Researcher: What is the starting design, and how does it sit on its target? The target is the FAD assembly factor SdhE from Aliarcobacter cryaerophilus, or possibly one domain of it.

Target sequence: MIVLLKKKYDDLTYSERLFVNDIFENATKEDLEVLKNIYFIDMEDIKEIFLTSPYSDDKIFLEILKDYKCK

Starting nanobody sequence: EVQLVESGGGLVQPGGSLRLSCAASGFAFAIYPMAWFRQAPGKEREGVSGIIAILGSTYYADSVKGRFTISSDNAKNTVYLQMNSLRPEDTAVYYCARSSSPDLDLLSPENMDYWGKGTLVTVSS

Predicted complex (target, then binder):
Amino acid sequence: MIVLLKKKYDDLTYSERLFVNDIFENATKEDLEVLKNIYFIDMEDIKEIFLTSPYSDDKIFLEILKDYKCK
Amino acid sequence: EVQLVESGGGLVQPGGSLRLSCAASGFAFAIYPMAWFRQAPGKEREGVSGIIAILGSTYYADSVKGRFTISSDNAKNTVYLQMNSLRPEDTAVYYCARSSSPDLDLLSPENMDYWGKGTLVTVSS
């Protein structure tokens, strides 16, 4: 079970870290639409986890997130 | 490109066991539900098992409950089907498939958007 609400990267369980790592490494805009619209995952939570993760210098993923996290 | 590659099929005696693997690539593996299907000669493709890793959910056709176990290793982008207590009626080509959405029935082949090319399992004396 994956629970990302109001967490930072270091707060994640092993399974949750595997999940977000896969997202940060492989997800496209289409994949993020599935997370948002089908799984109802808040993209602000994804952004917070990303920014506190070892991936935080990946400007490509951060650019993808800008369109989904206007607030 | 999305690729699904099955392996682990073979010939086994009734009562035996096999473990199938499906190596996935070209997509964010953890997001999409995955399923196993099978097709015996002269029959329609039927759902065997499905998994939604993000939700921690697994599904099984009634005919395989208690004998087959679906699992995934997200570090290896691989789905497994452990098949125990095999019977001759389990003989089929087994296919790995990806669903487009967790909202769909994972045992229904029309809900899958990508398929592997299959691995043959033969259960015979």

Modeller: It has no reliably predicted placement on SdhE. All structures here are computed, and every effect on binding is a prediction, not a measurement. Numbering runs sequentially along each chain, without an antibody scheme. Each variant is compared with the baseline, the best design up to that point.

Researcher: What does F to K at position 29, in the binder's CDR1, do?

Modeller: Predicted affinity is about the same. Neither the aromatic ring nor the positive side chain gives a dependable placement, so there are no contacts to compare. The starting design remains the baseline.

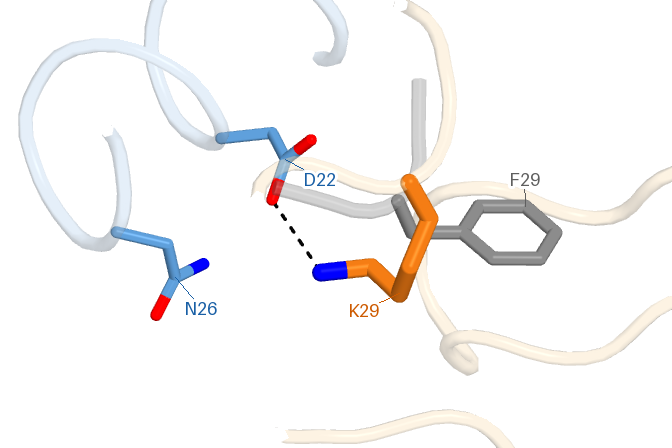
F to K at position 29 near target D22 and N26, with the old side chain gray, the new one orange and target residues blue. In every panel, a dashed line is a polar contact in that particular model; some don't hold up in repeat predictions, and the text doesn't count them.

Researcher: And I to V at position 31 in CDR1, with L to W at position 55 in CDR2?

Modeller: Predicted affinity is higher, and the binder now has a defined position. Its V31 rests against target V34 and L35, with a backbone hydrogen bond to target Y39, while its W55 lies against that same tyrosine. A compact valine and a broad aromatic ring plausibly suit this hydrophobic surface, though their effects cannot be separated. Both edits enter the baseline.

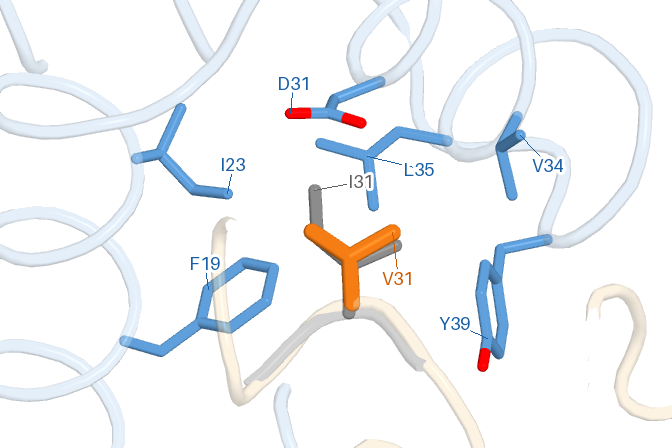
I to V at position 31, with target F19, D31, V34, L35 and Y39.

Researcher: What about A to V at position 28 in CDR1, with D to N at position 103 in CDR3?

Modeller: This pair also gives higher predicted affinity. The alanine touches target N26 and A27, and the larger valine additionally reaches target D22 and D31. Binder N103 grazes target I38, where the aspartate has no lasting contact. Binder V31 gains target F19, while binder A30 loses a backbone hydrogen bond to target D22. Fuller packing or one less negative charge near an acidic surface could explain the gain. Both edits are kept.

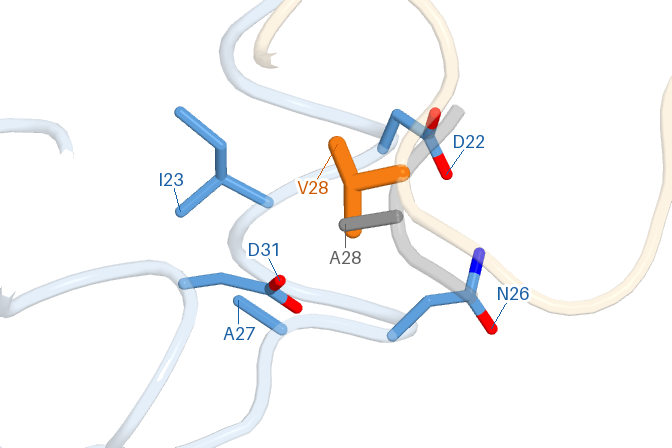
A to V at position 28, with target D22, N26, A27 and D31.

Researcher: How does V to N at position 28 fare, together with W to L at position 55?

Modeller: Predicted affinity is much lower, and the placement becomes unreliable. The variant gives up the valine that meets target D22, N26, A27 and D31, and the tryptophan that covers target Y39. Losing nonpolar surface at both sites is a plausible cause. The baseline stands.

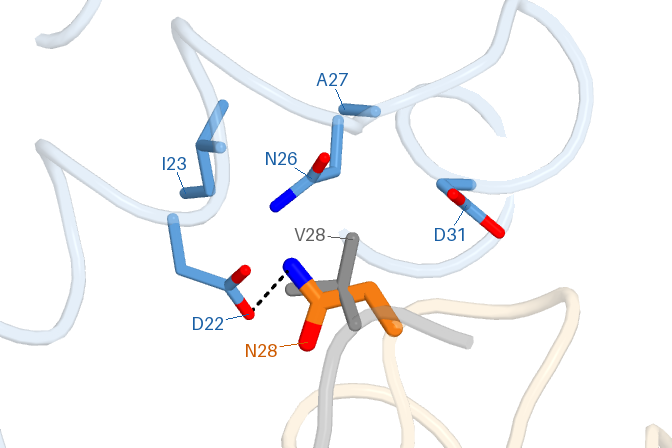
V to N at position 28, with target D22, N26, A27 and D31.

Researcher: In CDR3, what comes of S to T at position 100 and S to N at position 101?

Modeller: The predicted affinity is higher. S100 only brushes target V34, whereas T100 also brushes target E30 and I38. N101 settles against I38, which the serine just skims. Binder Y32 gains target V34, and binder R98 forms a salt bridge with target E30, although binder D113 also comes near that like charge. The slightly larger side chains may seat the loop better. Both carry forward.

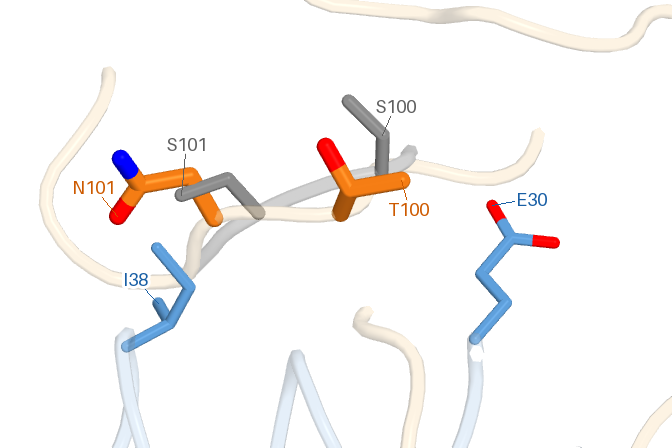
S to T at position 100 and S to N at position 101, with target E30 and I38.

Researcher: What happens with Y to F at position 32 in CDR1 and G to A at position 56 in CDR2?

Modeller: Predicted affinity is far lower. Phenylalanine still lies against target D31 and V34, but lacks the hydroxyl, and the tyrosine's hydrogen bond to D31 disappears. Binder A56 presses on target M1, which the glycine hardly meets. The missing bond is a likely contributor, but replacing glycine may also strain the loop. Neither edit is kept.

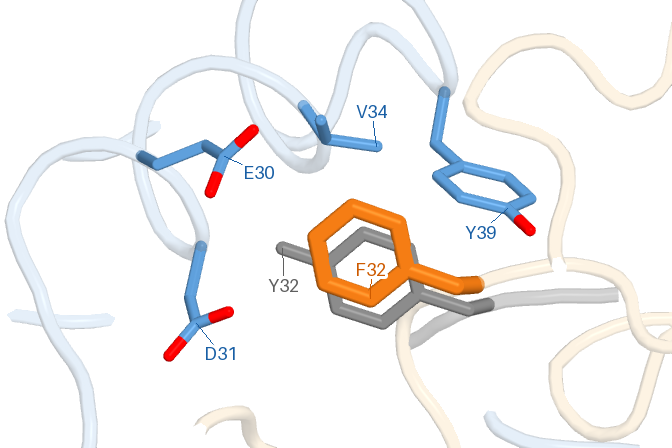
Y to F at position 32, with target E30, D31, V34 and Y39.

Researcher: And I to E at position 54 in CDR2, alone?

Modeller: That variant has much lower predicted affinity and no trustworthy placement. The isoleucine sits against target F19 and Y39, and its backbone hydrogen-bonds to the backbone of target I2. Putting a carboxylate among these hydrophobic groups probably costs too much in lost hydration. The baseline keeps I54.

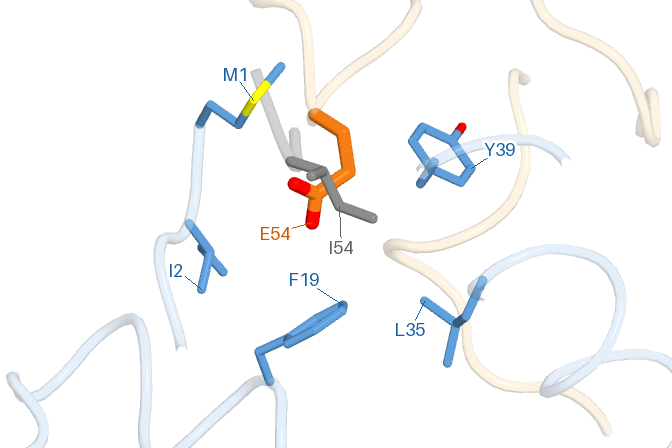
I to E at position 54, with target I2, F19, L35 and Y39.

Researcher: What about S to A at position 108 in CDR3?

Modeller: Predicted affinity is essentially unchanged. Neither residue makes a persistent contact with the target, so the hydroxyl seems to matter little. The serine stays.

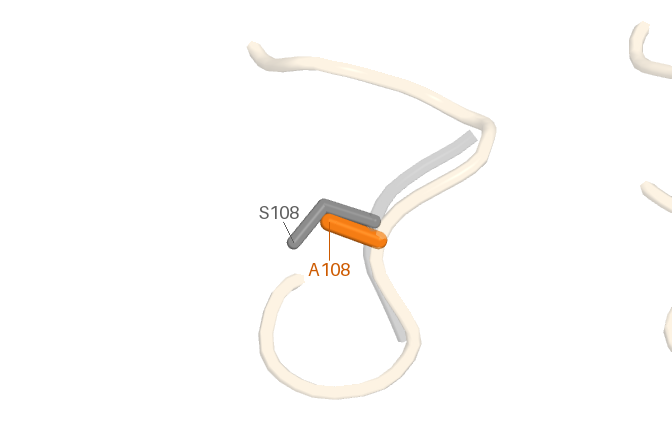
S to A at position 108, with no target residue near enough to draw.

Researcher: Within CDR1, how do F to R at position 27 and Y to V at position 32 fare?

Modeller: Together they leave predicted affinity much lower. The binder no longer adopts a dependable position. In the baseline, its F27 only grazes target D31, while its Y32 hydrogen-bonds to D31 and lies against both D31 and V34. Valine offers neither that reach nor a hydroxyl, though the arginine could also disturb the loop. Both edits are dropped.

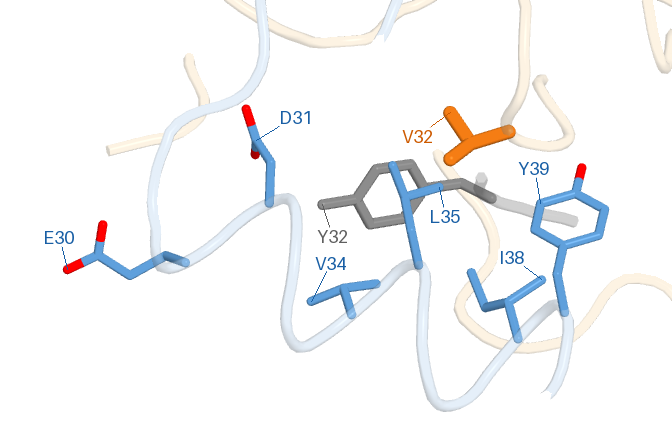
Y to V at position 32, with target E30, D31 and V34.

Researcher: What of A to F at position 53 and T to I at position 58, both in CDR2?

Modeller: Predicted affinity is higher with these. F53 skims target M1 and I2 just as the alanine does, and position 58 has no lasting target contact either way. Elsewhere, binder V28 gains target F19, binder F29 gains a backbone hydrogen bond to target D22, and binder N101 loses its packing against target I38. The edited residues' contacts do not explain the gain, which may be indirect. Both join the baseline.

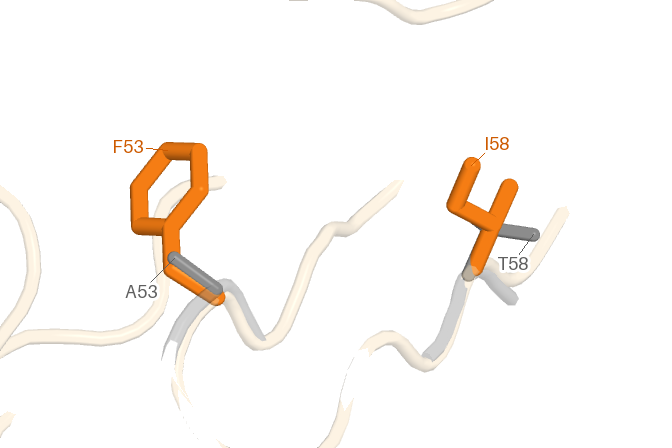
A to F at position 53 and T to I at position 58, with no target residue near enough to draw.

Researcher: And I to F at position 52 with I to W at position 54, also in CDR2?

Modeller: Here predicted affinity is far lower. F52 makes fuller contact with target Y39 than the isoleucine does. W54 keeps target I2 and F19 and reaches L35, but loses Y39 and the backbone bond to I2. Binder F29 also loses its bond to target D22. The large rings may crowd the loop out of position. The baseline is unchanged.

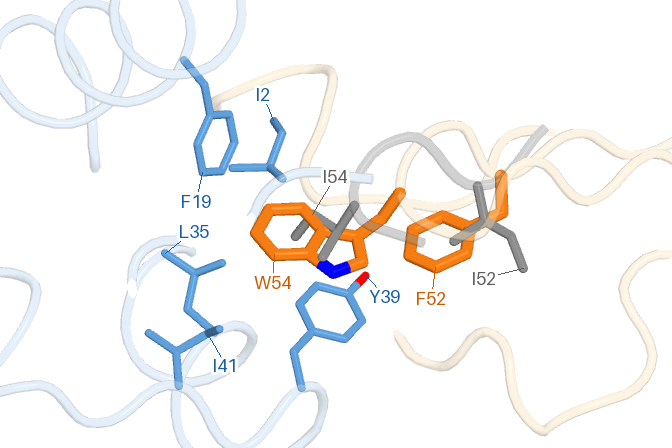
I to W at position 54 and I to F at position 52, with target I2, F19, L35 and Y39.

Researcher: What does I to A at position 54 do by itself?

Modeller: It leaves predicted affinity much lower. Alanine still touches target I2 and Y39 but loses F19, and its backbone bond shifts from I2 to M1. Binder N101 regains target I38, but binder V28, F29 and W55 lose their respective contacts with target F19, D22 and Y39. A methyl group seems too small to anchor this region, so I54 stays.

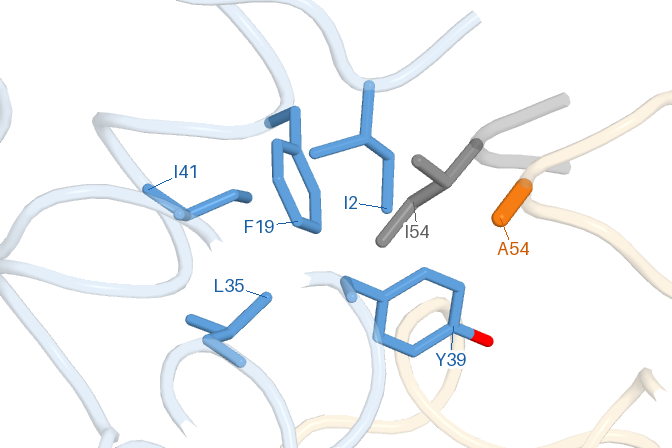
I to A at position 54, with target I2, F19 and Y39.

Researcher: How about F to L at position 29 in CDR1?

Modeller: Predicted affinity is higher. Yet L29 has no lasting target contact, and the backbone bond to target D22 goes. Binder V31 gains packing against target D31 but loses its backbone bond to target Y39, while binder V28 and I54 lose packing against target F19 and I2, respectively. These contacts do not account for the gain, though leucine may suit the loop's shape. It enters the baseline.

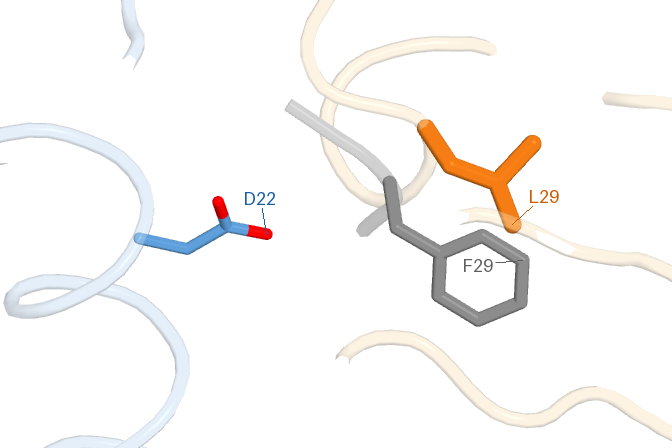
F to L at position 29, with target D22.

Researcher: What follows from V to T at position 28, with W to L at position 55?

Modeller: The variant's predicted affinity is lower. V28 nestles against target D22, I23, N26, A27 and D31. Threonine keeps the backbone bond to D31 and adds another hydrogen bond to it, but retains packing only with D22. L55 merely brushes target M1 and Y39, where tryptophan rests firmly on Y39. The added bond apparently cannot offset the packing lost at both positions. Neither edit is kept.

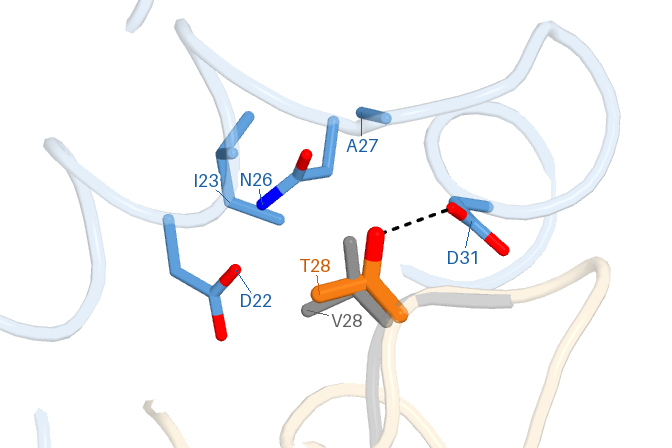
V to T at position 28, with target D22, I23, N26, A27 and D31.

Researcher: And F to I at position 27, combined with I to W at position 54?

Modeller: Predicted affinity is far lower. I27 grazes target D31 as the phenylalanine does. W54 keeps the backbone bond to target I2 and the contacts with F19 and Y39, and adds packing against I2, L4, L35 and I41. Binder V31 even regains its bond to target Y39. The contact list does not explain the drop, which may reflect crowding by tryptophan or a loss of loop support at position 27. The baseline holds.

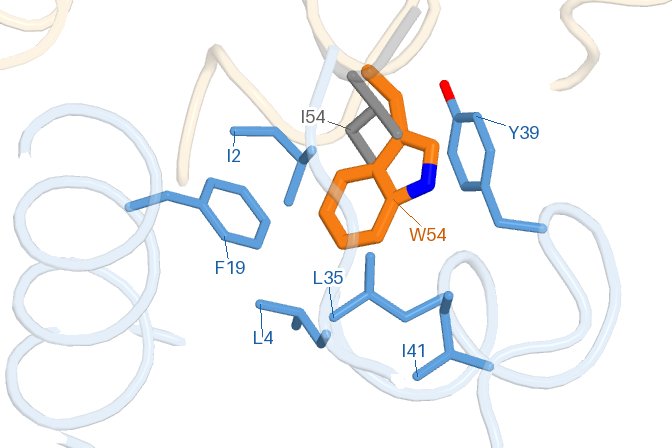
I to W at position 54, with target I2, L4, F19, L35, Y39 and I41.

Researcher: What about V to N at position 28 with Y to K at position 32?

Modeller: Much lower predicted affinity results, and the placement is again uncertain. The variant removes the valine's broad packing and the tyrosine, which hydrogen-bonds to both the side chain and backbone of target D31. Lysine could in principle pair with that aspartate, but nothing here suggests it compensates. Both edits are discarded.

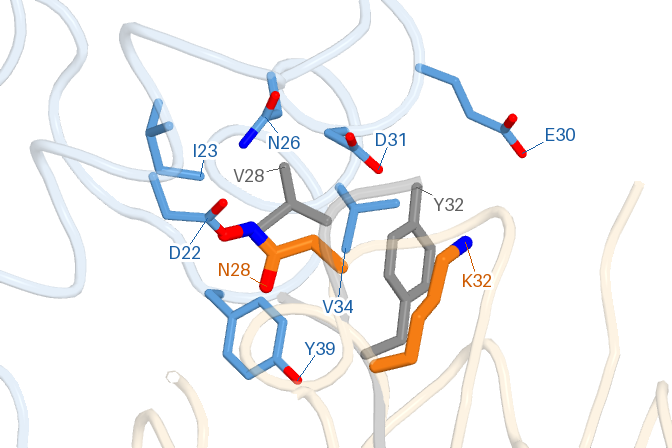
V to N at position 28 and Y to K at position 32, with target D22, N26, D31 and V34.

Researcher: Which design is best overall?

Modeller: The baseline that ends with F to L at position 29. It carries V28, L29, V31, F53, W55, I58, T100, N101 and N103. Its predicted affinity is much higher than the starting design's, and its interface is modelled with confidence.

Final sequence: EVQLVESGGGLVQPGGSLRLSCAASGFVLAVYPMAWFRQAPGKEREGVSGIIFIWGSIYYADSVKGRFTISSDNAKNTVYLQMNSLRPEDTAVYYCARSTNPNLDLLSPENMDYWGKGTLVTVSS

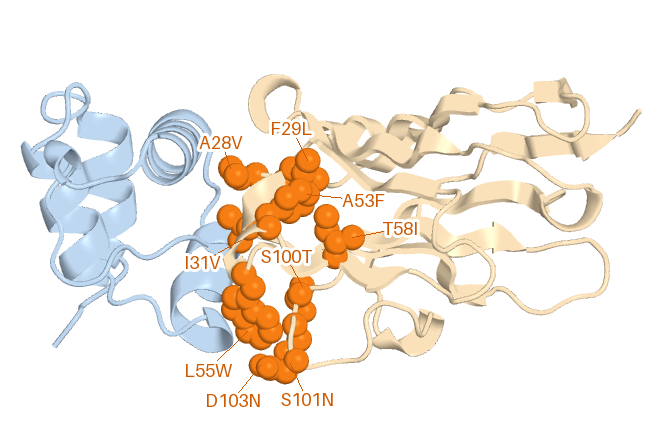
The whole final complex, with the target pale blue, the binder pale orange and side chains that differ from the start as orange spheres.

Researcher: So what does this target want from a binder?

Modeller: The predictions favor well-fitted nonpolar side chains over the largely helical patch of target F19, V34, L35, I38 and Y39. Binder A30 and V31 meet F19, with V31 also covering V34 and L35. Binder I54 meets F19 and Y39 and pairs its backbone with target I2. A broad ring at binder position 55 rests on Y39, and binder P102 covers I38 and Y39.

Along the acidic edge, they favor a small, branched, nonpolar side chain at binder position 28, tyrosine at binder position 32 to hydrogen-bond with target D31, and binder R98 opposite target E30. Binder D113 remains near E30, an untested possible liability.

They argue against a charged or very small residue at binder position 54, and probably a bulky one. Polar residues at 28, leucine at 55 and replacements for Y32 also look unfavorable, although that evidence comes only from paired edits. Additional contacts alone do not ensure higher predicted affinity.